# Fitting a minibinder to an AraC effector-binding domain

Let's begin with the surface the binder covers. It takes in parts of the target's helices, a few strand residues and the loops around them, and it mixes methionine, leucine and phenylalanine with polar side chains and exposed backbone. The target is an AraC effector-binding domain-containing protein from Bacillales, and our sequence may be just one domain of it.

Here is the target: METRTVEVEEFKIKGYGLKGPLSEIPGKWDVLNTELAEKDIVVEESFGLCLAMKDAEIHYIAGIKSNLAERLQNIEEAVVPAGKFIVAKVEGGISGIQSAFNELMKMDGIQLRNSFSFERYIHAEGSDGYEIEVWLPIE

And here is the starting minibinder, 94 residues long: NNFDSFSAQFIALVLFTDFYEVALAFIAENGGRPTNDEIYEELERRFDEIVGNEADIRSWARLIGATPEEVIEIARRAMEAAYRFVLKERAAAQ

A model of the two together, with the target as the first chain:
């Protein structure tokens, strides 16, 4: 599995948040994508942020960069702190996200830092398809 | 307190998902008929596989700055949480 290390500045995400069971995550993406389509907001990337998880309950945001979200309403904001991430490309679409995180868990020489993990969805111009990355905050 | 950190929560989420998928597959393979005890026994078999892989346990401990014993406890809690979630879903379907 190929990875890269990226240092990012602090950035902000706005979107539709969930505090509830994992099974409700697709519904939040449906809301986001419907709003983006209705308002003709075209984005090159979107984000699934996992802010917290305990037992079967997740705090998750399906969103976009805050500067692109000014016309969205009833949304939640999260701040991703500046710092280093290890990034992996996901194979096999959405069903490959778990496998990608599992493989990152086994890597030598990394240590997680106190921040958030996220999925990054990259949309190609003129295409319905997207690429998926998983981002883990590391020291 | 280490169990509330992002690092611990990340490992817990990954392991919870593993256990949940094992339980769902087991139920599906057996036509929806397994008892709650049989589901728990299947999850215990998966737990034993996970914690029996000593190299993985040590690697995860290094990843999150915890002891191997703490990682095993995270895995046990994830198994128990997945079991409770599956039971809750089954009860709601009745």
């Amino acid at each position: 599995m190929e990875t890269r290390t990226v240092e990012v500045e602090e950035f902000k995400i706005k979107g539709y948040g969930l505090k509830g069971p994992l099974s409700e995550i697709p519904g939040k993406w449906d809301v986001l994508n419907t709003e983006l389509a209705e308002k003709d907001i075209v984005v090159e990337e979107s984000f699934g942020l996992c802010l917290a998880m305990k037992d079967a309950e997740i705090h998750y945001i399906a969103g976009i960069k805050s500067n692109l979200a000014e016309r969205l309403q009833n949304i939640e904001e999260a701040v991703v702190p500046a710092g280093k991430f290890i990034v992996a490309k996901v194979e096999g679409g959405i069903s490959g996200i778990q496998s990608a995180f599992n493989e990152l868990m086994k890597m030598d020489g990394i240590q997680l830092r106190n921040s958030f993990s996220f999925e990054r969805y990259i949309h190609a111009e003129g295409s319905d398809g997207y690429e998926i990355e998983v981002w883990l905050p590391i020291e | 307190n280490n169990f509330d950190s992002f690092s611990a929560q990340f490992i817990a989420l990954v392991l919870f998902t593993d256990f949940y998928e094992v339980a769902l597959a087991f139920i599906a393979e057996n036509g929806g008929r397994p008892t709650n005890d049989e589901i728990y026994e299947e999850l215990e078999r998966r737990f034993d596989e996970i914690v029996g892989n000593e190299a993985d346990i040590r690697s995860w401990a290094r990843l999150i700055g915890a002891t191997p014993e703490e990682v095993i406890e995270i895995a046990r809690r994830a198994m128990e949480a997945a079991y409770r979630f599956v039971l809750k879903e089954r009860a709601a379907a009745q």

Every structure and binding outcome here is a computer prediction, and none is a measurement.

At the start, the binder's first helix lays Phe6, Phe10, Leu13 and Phe16 across the site. Its third helix brings Trp60 and Leu63 against the target's Met105, and its fourth reaches the target's loop at Asp55 and Ala56. We build each variant from the running best and compare the two.

## F10E

Following F10E, the target is predicted to be bound far worse than by the running best, our starting design. The binder's Phe10, in the first helix, sits among the target's Phe101, Met105, Leu112 and Leu136. With glutamate there, the binder cannot be placed reliably. The likely trouble is the cost of burying a negative charge among oily side chains. We keep the phenylalanine.

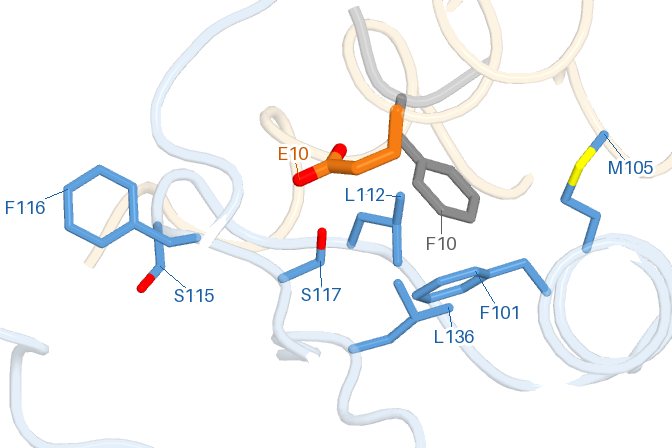
F10E, overlaid on the earlier pose, with the old side chain gray, the new one orange, and target residues including Phe101, Met105 and Leu112 blue. The close-ups each come from a single predicted structure, whose polar contacts are dashed; some don't hold up in repeat predictions, and the text doesn't count them.

## R62K

Here is the call for R62K: predicted binding is flat. The binder's Arg62, in the third helix, forms a salt bridge with the target's Asp108. Lysine gives that up and only grazes the target's Gln111, which suggests that the bridge contributes little. We stay with the start.

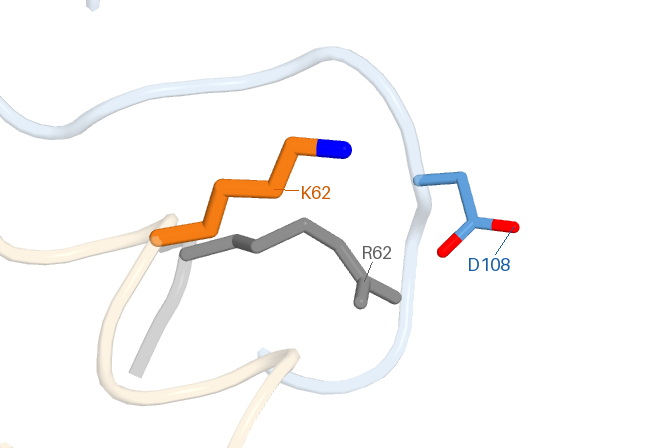
R62K beside the target's Asp108.

## F6D+I11K

The thing to know about F6D+I11K is that it greatly weakens the modelled interaction. In the binder's first helix, Phe6 lies against the target's Leu112, Ser115, Phe116, Ser117 and Pro137, while Ile11 meets the target's Met105. With both positions charged, no dependable arrangement of the complex emerges. Charge may suit these neighbours poorly, but we cannot say which change is responsible. Neither goes forward.

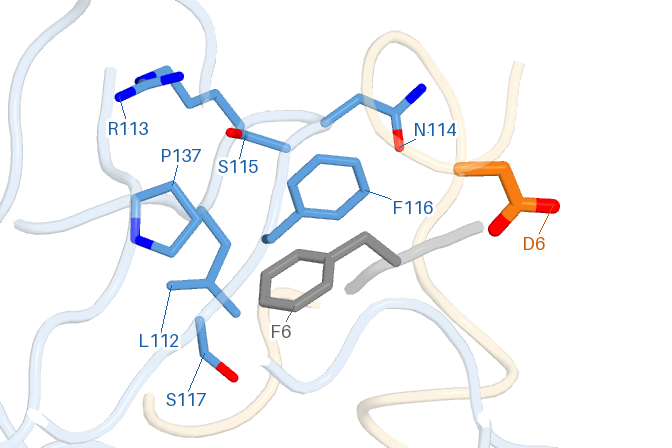
F6D, overlaid on the earlier pose, with the target's Leu112 through Ser117 and Pro137.

## F6N+L13Y

Following F6N+L13Y, we expect the target to be bound about as well as by the running best. The binder's Asn6 stays beside the target's Ser115 and Phe116, trading the ring's other contacts for hydrogen bonds to the target's Asn114. Two turns along, the binder's Tyr13 keeps leucine's contacts with the target's Leu22 and Met53 and adds Ile58. Gains may be balancing losses, and we leave the pair behind.

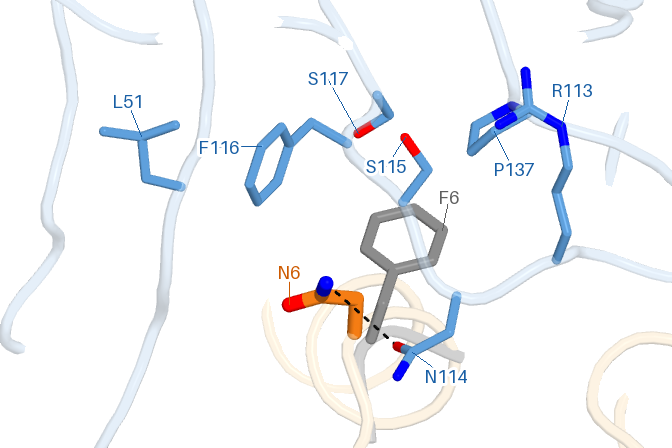
F6N with the target's Asn114, Ser115, Phe116 and their neighbours.

## S7V

Here is the call for S7V: computed binding is down. The binder's Ser7, early in the first helix, rests against the target's Leu112. The valine variant has no trustworthy placement, so contacts cannot explain the loss. Perhaps a side chain that branches so close to the backbone fits awkwardly here. We set it aside.

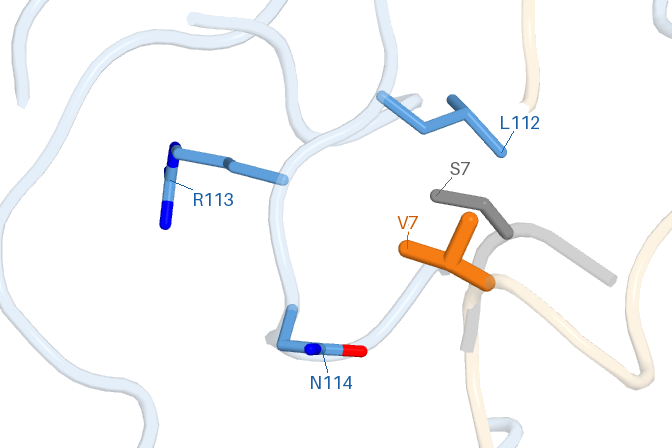
S7V beside the target's Leu112, Arg113 and Asn114.

## S7P

The thing to know about S7P is that it strengthens the predicted interaction. Where serine meets only the target's Leu112, proline also reaches Arg113 and Asn114, and the binder's Phe6 gains a backbone hydrogen bond to that same asparagine. Proline is often tolerated near the beginning of a helix, and its rigid ring may hold this stretch in a shape that suits the target's loop. This becomes our running best.

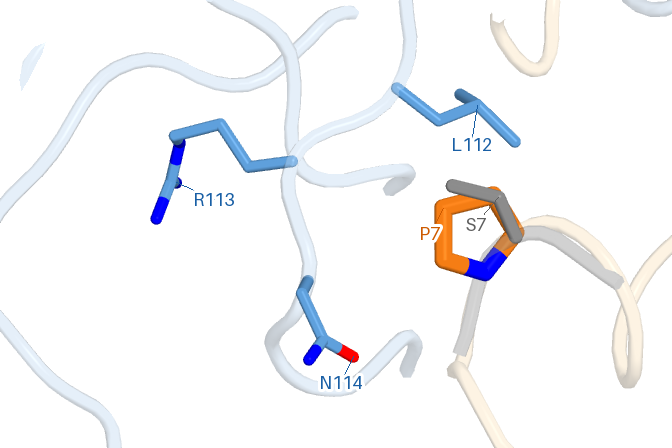
S7P beside the target's Leu112, Arg113 and Asn114.

## L63Q

Following L63Q, the target is predicted to be bound worse than by the running best. The binder's Leu63, in the third helix, nestles among the target's Met105, Ile110 and Leu112, and its backbone hydrogen-bonds to that of Leu112. Glutamine keeps this bond and adds others to the target's backbone at Met105 and Met107.

But the side-chain contact with Leu112 goes, and the binder's Ile11, Val14 and Trp60 all lose touch with Met105. The new hydrogen bonds apparently fail to pay for the lost packing, so we drop the change.

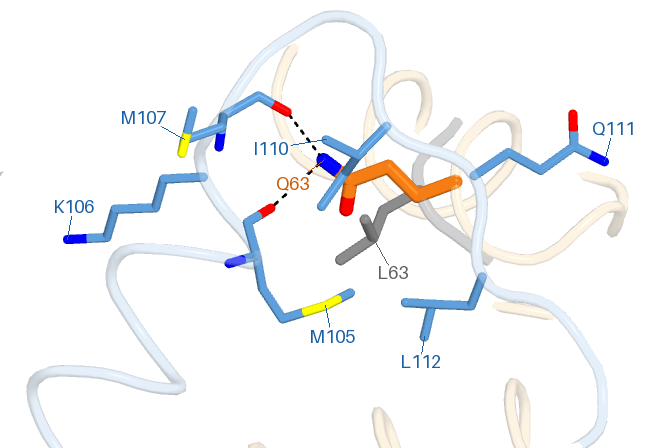
L63Q among the target's Met105, Met107, Ile110 and Leu112.

## F85Q

Here is the call for F85Q: predicted binding is up, and by a lot. In the binder's fourth helix, both Phe85 and its replacement lean on the target's Ala56. Elsewhere, the binder's Gln9 picks up the target's Ala52, and the binder's Phe6 leaves the target's Pro137. These small shifts do not explain so large a gain, though a polar side chain may be more comfortable at this edge of the site. The running best now carries S7P+F85Q.

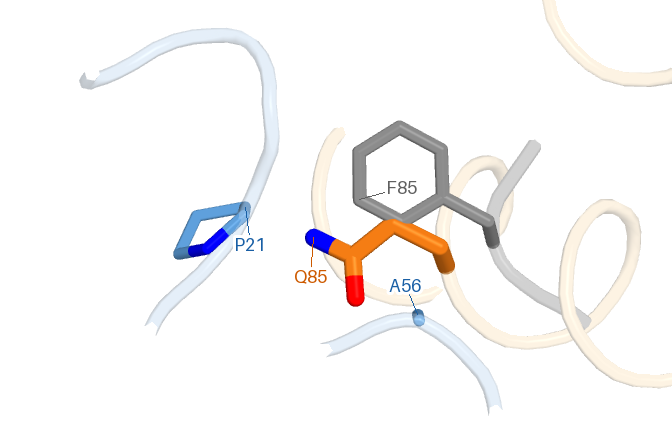
F85Q near the target's Pro21 and Ala56.

## I64F

The thing to know about I64F is that it weakens the computed interaction. The binder's Ile64, in the third helix, just brushes the target's Leu112. Phenylalanine finds no lasting partner on the target, and the binder's Pro7 loses the target's Asn114. The extra bulk may disturb how the binder sits against this loop. Isoleucine stays.

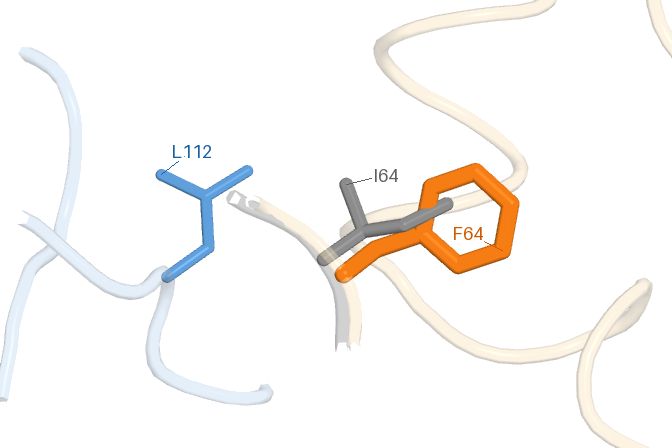
I64F near the target's Leu112.

## D56A+L63M

Following D56A+L63M, we expect the target to be bound far worse than by the running best. Both changes lie in the binder's third helix. Alanine gives up Asp56's faint contact with the target's Lys106, while methionine keeps all of Leu63's partners. The binder's first helix shifts too: Phe6 gains contacts, but Pro7, Leu13 and Val14 lose the target's Asn114, Ile58 and Phe101, respectively. Lost charge attraction or altered packing could be the cause, and we cannot separate them. We keep neither change.

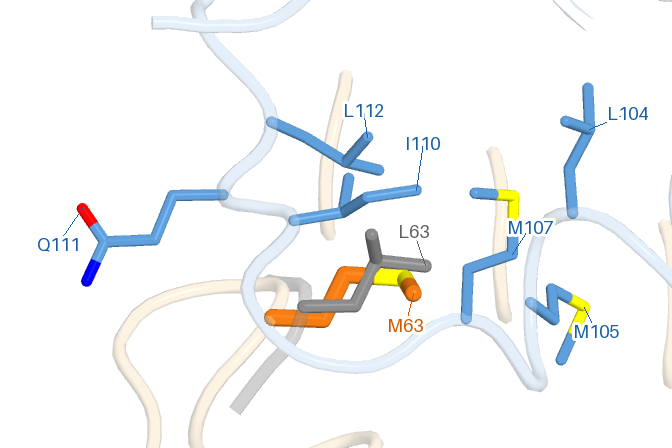
L63M among the target's Met105, Ile110 and Leu112.

## F16Y+W60Y

Here is the call for F16Y+W60Y: modelled binding is flat. The binder's Tyr16 covers the target's Leu22, Met53 and Ala56, just as phenylalanine does, and the binder's Tyr60 takes over tryptophan's contact with the target's Met105. One aromatic face seems to stand in for another, and the running best is unchanged.

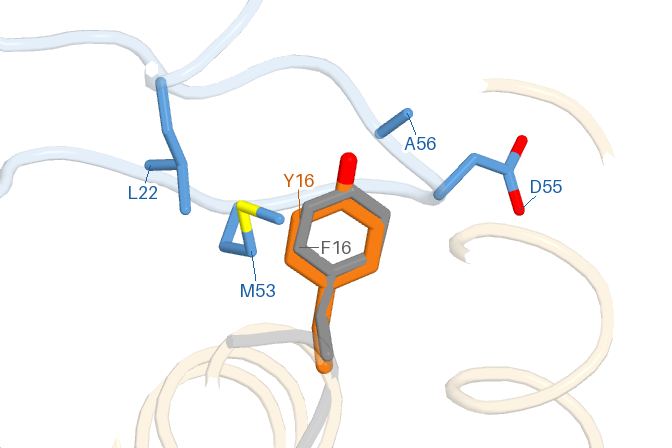
F16Y with the target's Leu22, Met53, Asp55 and Ala56.

## F10R

The thing to know about F10R is that it leaves the predicted strength of the interaction about the same. Arginine retains the ring's contacts with the target's Phe101 and Met105, loses Leu112 and Leu136, and hydrogen-bonds to the target's Gln98 and Ser117. Why is this charge tolerated when glutamate is not? Plausibly, arginine's long stem lies along the oily surface while its tip reaches polar partners. With no gain, the running best stands.

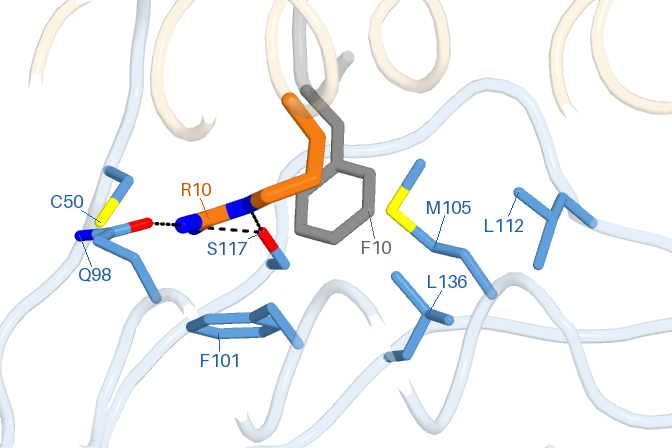
F10R among the target's Gln98, Phe101, Met105 and Ser117.

## R62K, with Pro7 and Gln85 in place

Following R62K in this newer background, the target is predicted to be bound as well as by the running best. The binder's Arg62 now only skims the target's Asp108, Ile110 and Gln111, and lysine skims just Gln111. There seems little here to lose, and we leave arginine in place.

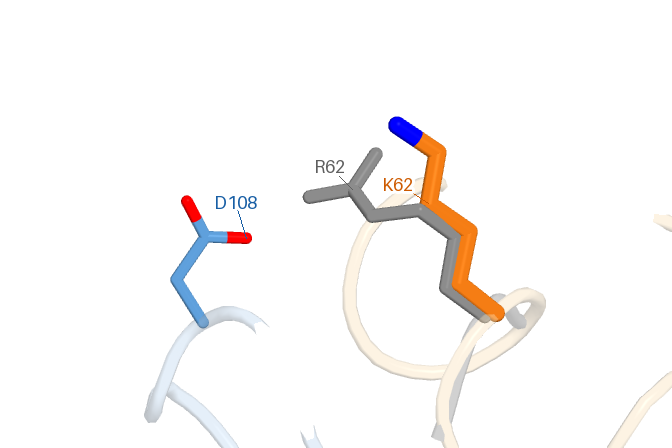
R62K near the target's Asp108.

## V14Y

Here is the call for V14Y: computed binding is flat. The binder's Val14, in the first helix, touches the target's Phe101 and Met105 and makes a backbone hydrogen bond to Gln98. Tyrosine keeps that bond and the methionine contact, exchanging Phe101 for the target's Gln98 and Asn102, with a hydrogen bond to the latter. There is apparently room for a ring but no net reward, so valine stays.

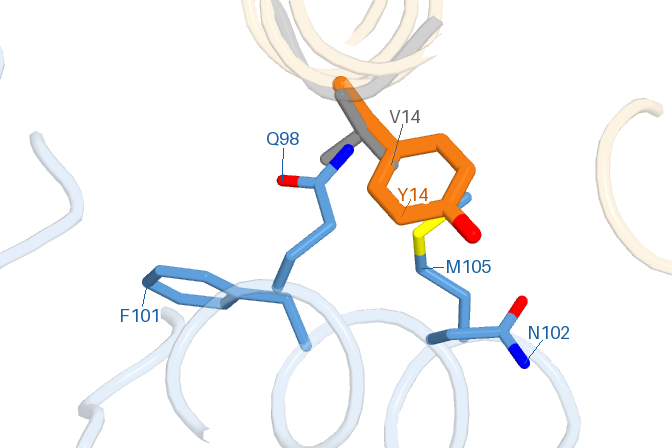
V14Y against the target's Gln98, Phe101, Asn102 and Met105.

## T17L+L63A

The thing to know about T17L+L63A is that it sharply weakens the predicted interaction. In the binder's first helix, Leu17 meets the target's Gln98 as threonine does, adding a backbone hydrogen bond to it while the binder's Val14 loses its own. The binder's Ala63 keeps the backbone bond to the target's Leu112 but none of leucine's packing. The binder's Leu13 also slips away from the target's Cys50 and Ile58. This variant alone cannot apportion the blame, and we discard it.

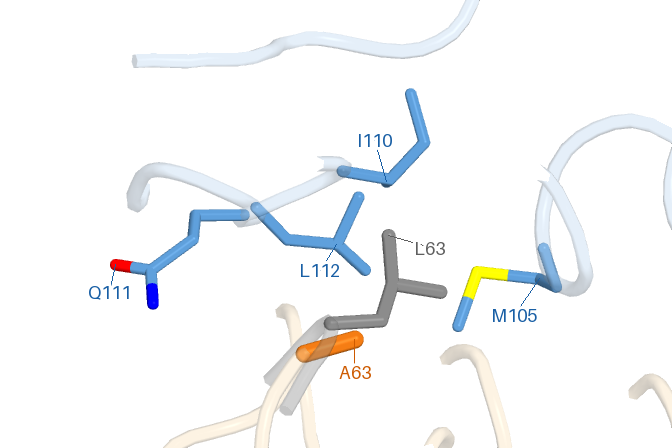
L63A with the target's Met105, Ile110, Gln111 and Leu112.

## F6N+Q9Y

Following F6N+Q9Y, we expect the target to be bound about as well as by the running best. The binder's Asn6 reproduces phenylalanine's contacts with the target's Asn114, Ser115 and Phe116, backbone hydrogen bond included. A turn along, the binder's Tyr9 keeps the target's Ala52 and Met53 and adds Lys54, but gives up glutamine's hydrogen bond to the Met53 backbone. It looks like an even exchange, and we adopt neither change.

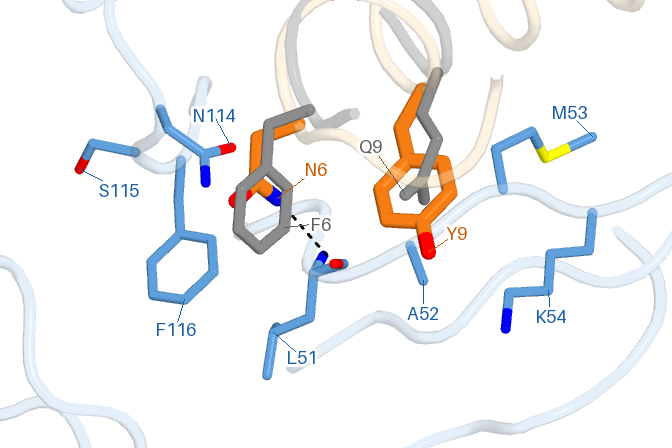
F6N+Q9Y with the target's Leu51 through Lys54 and Asn114 through Phe116.

## F10R+L63A

Here is the call for F10R+L63A: predicted binding is up. The binder's Arg10 again hydrogen-bonds to the target's Gln98 and Ser117, but now it preserves phenylalanine's contacts with Leu112 and Leu136 as well as Phe101 and Met105. The binder's Ala63 covers less than leucine does, yet still touches the target's Met105 and holds the backbone bond to Leu112.

Remember that F10R alone is neutral in this same background. The smaller residue at binder position 63 may give arginine room to settle more fully. We carry both changes forward.

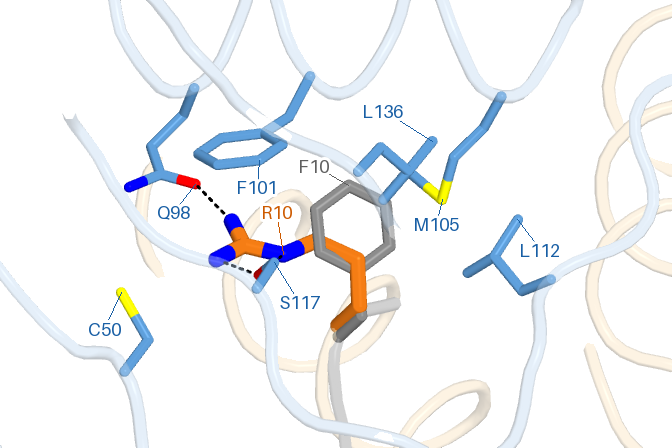
F10R among the target's Gln98, Phe101, Met105, Leu112, Ser117 and Leu136.

## T17L

The thing to know about T17L is that it greatly weakens the modelled interaction. Both threonine and leucine touch the target's Gln98, so the visible differences lie elsewhere. The binder's Arg10 leaves the target's Leu112 and Leu136 for Met53, and the binder's Leu13 loses the target's Ile58. A salt bridge from the binder's Arg62 to the target's Asp108 returns without making up the loss. The bulkier leucine may unseat the first helix, which would also fit T17L+L63A. We keep threonine.

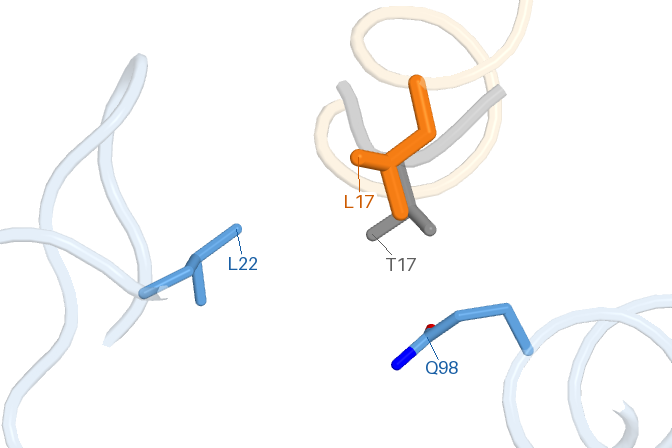
T17L near the target's Leu22 and Gln98.

## S7P+F10R+L63A+F85Q

Our best design overall carries S7P+F10R+L63A+F85Q. It is predicted to bind far better than the start, and its interface is modelled with confidence.

Here is its sequence: NNFDSFPAQRIALVLFTDFYEVALAFIAENGGRPTNDEIYEELERRFDEIVGNEADIRSWARAIGATPEEVIEIARRAMEAAYRQVLKERAAAQ

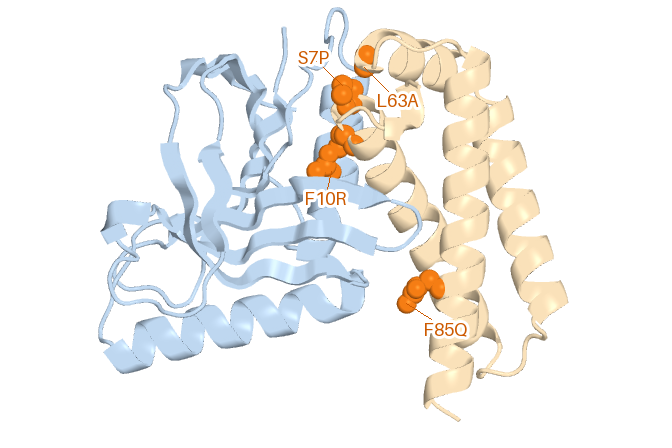
The whole final complex, with the target pale blue, the binder pale orange, and the side chains of S7P+F10R+L63A+F85Q as orange spheres.

So what does this target want? The predictions favor a well-seated first helix. Binder position 7 does best with proline against the target's Leu112 and Asn114. Position 10 needs a side chain that covers the oily patch around the target's Phe101 and Met105: phenylalanine serves, and arginine paired with alanine at binder position 63 does better. Hydrophobic or aromatic residues at binder positions 13 and 16 cover the target's Leu22 and Met53, and position 17 prefers compact threonine.

Beyond that helix, the favored design has an aromatic residue at position 60, a backbone hydrogen bond from position 63 to the target's Leu112, and glutamine at position 85. There appears to be some freedom at binder positions 6, 9, 14 and 62.

On the binder, the predictions argue against glutamate at 10, valine at 7, leucine at 17, glutamine at 63 and phenylalanine at 64, and against the pairs F6D+I11K and D56A+L63M. They favor new hydrogen bonds most when the packing around the target's Met105 and Leu112 survives.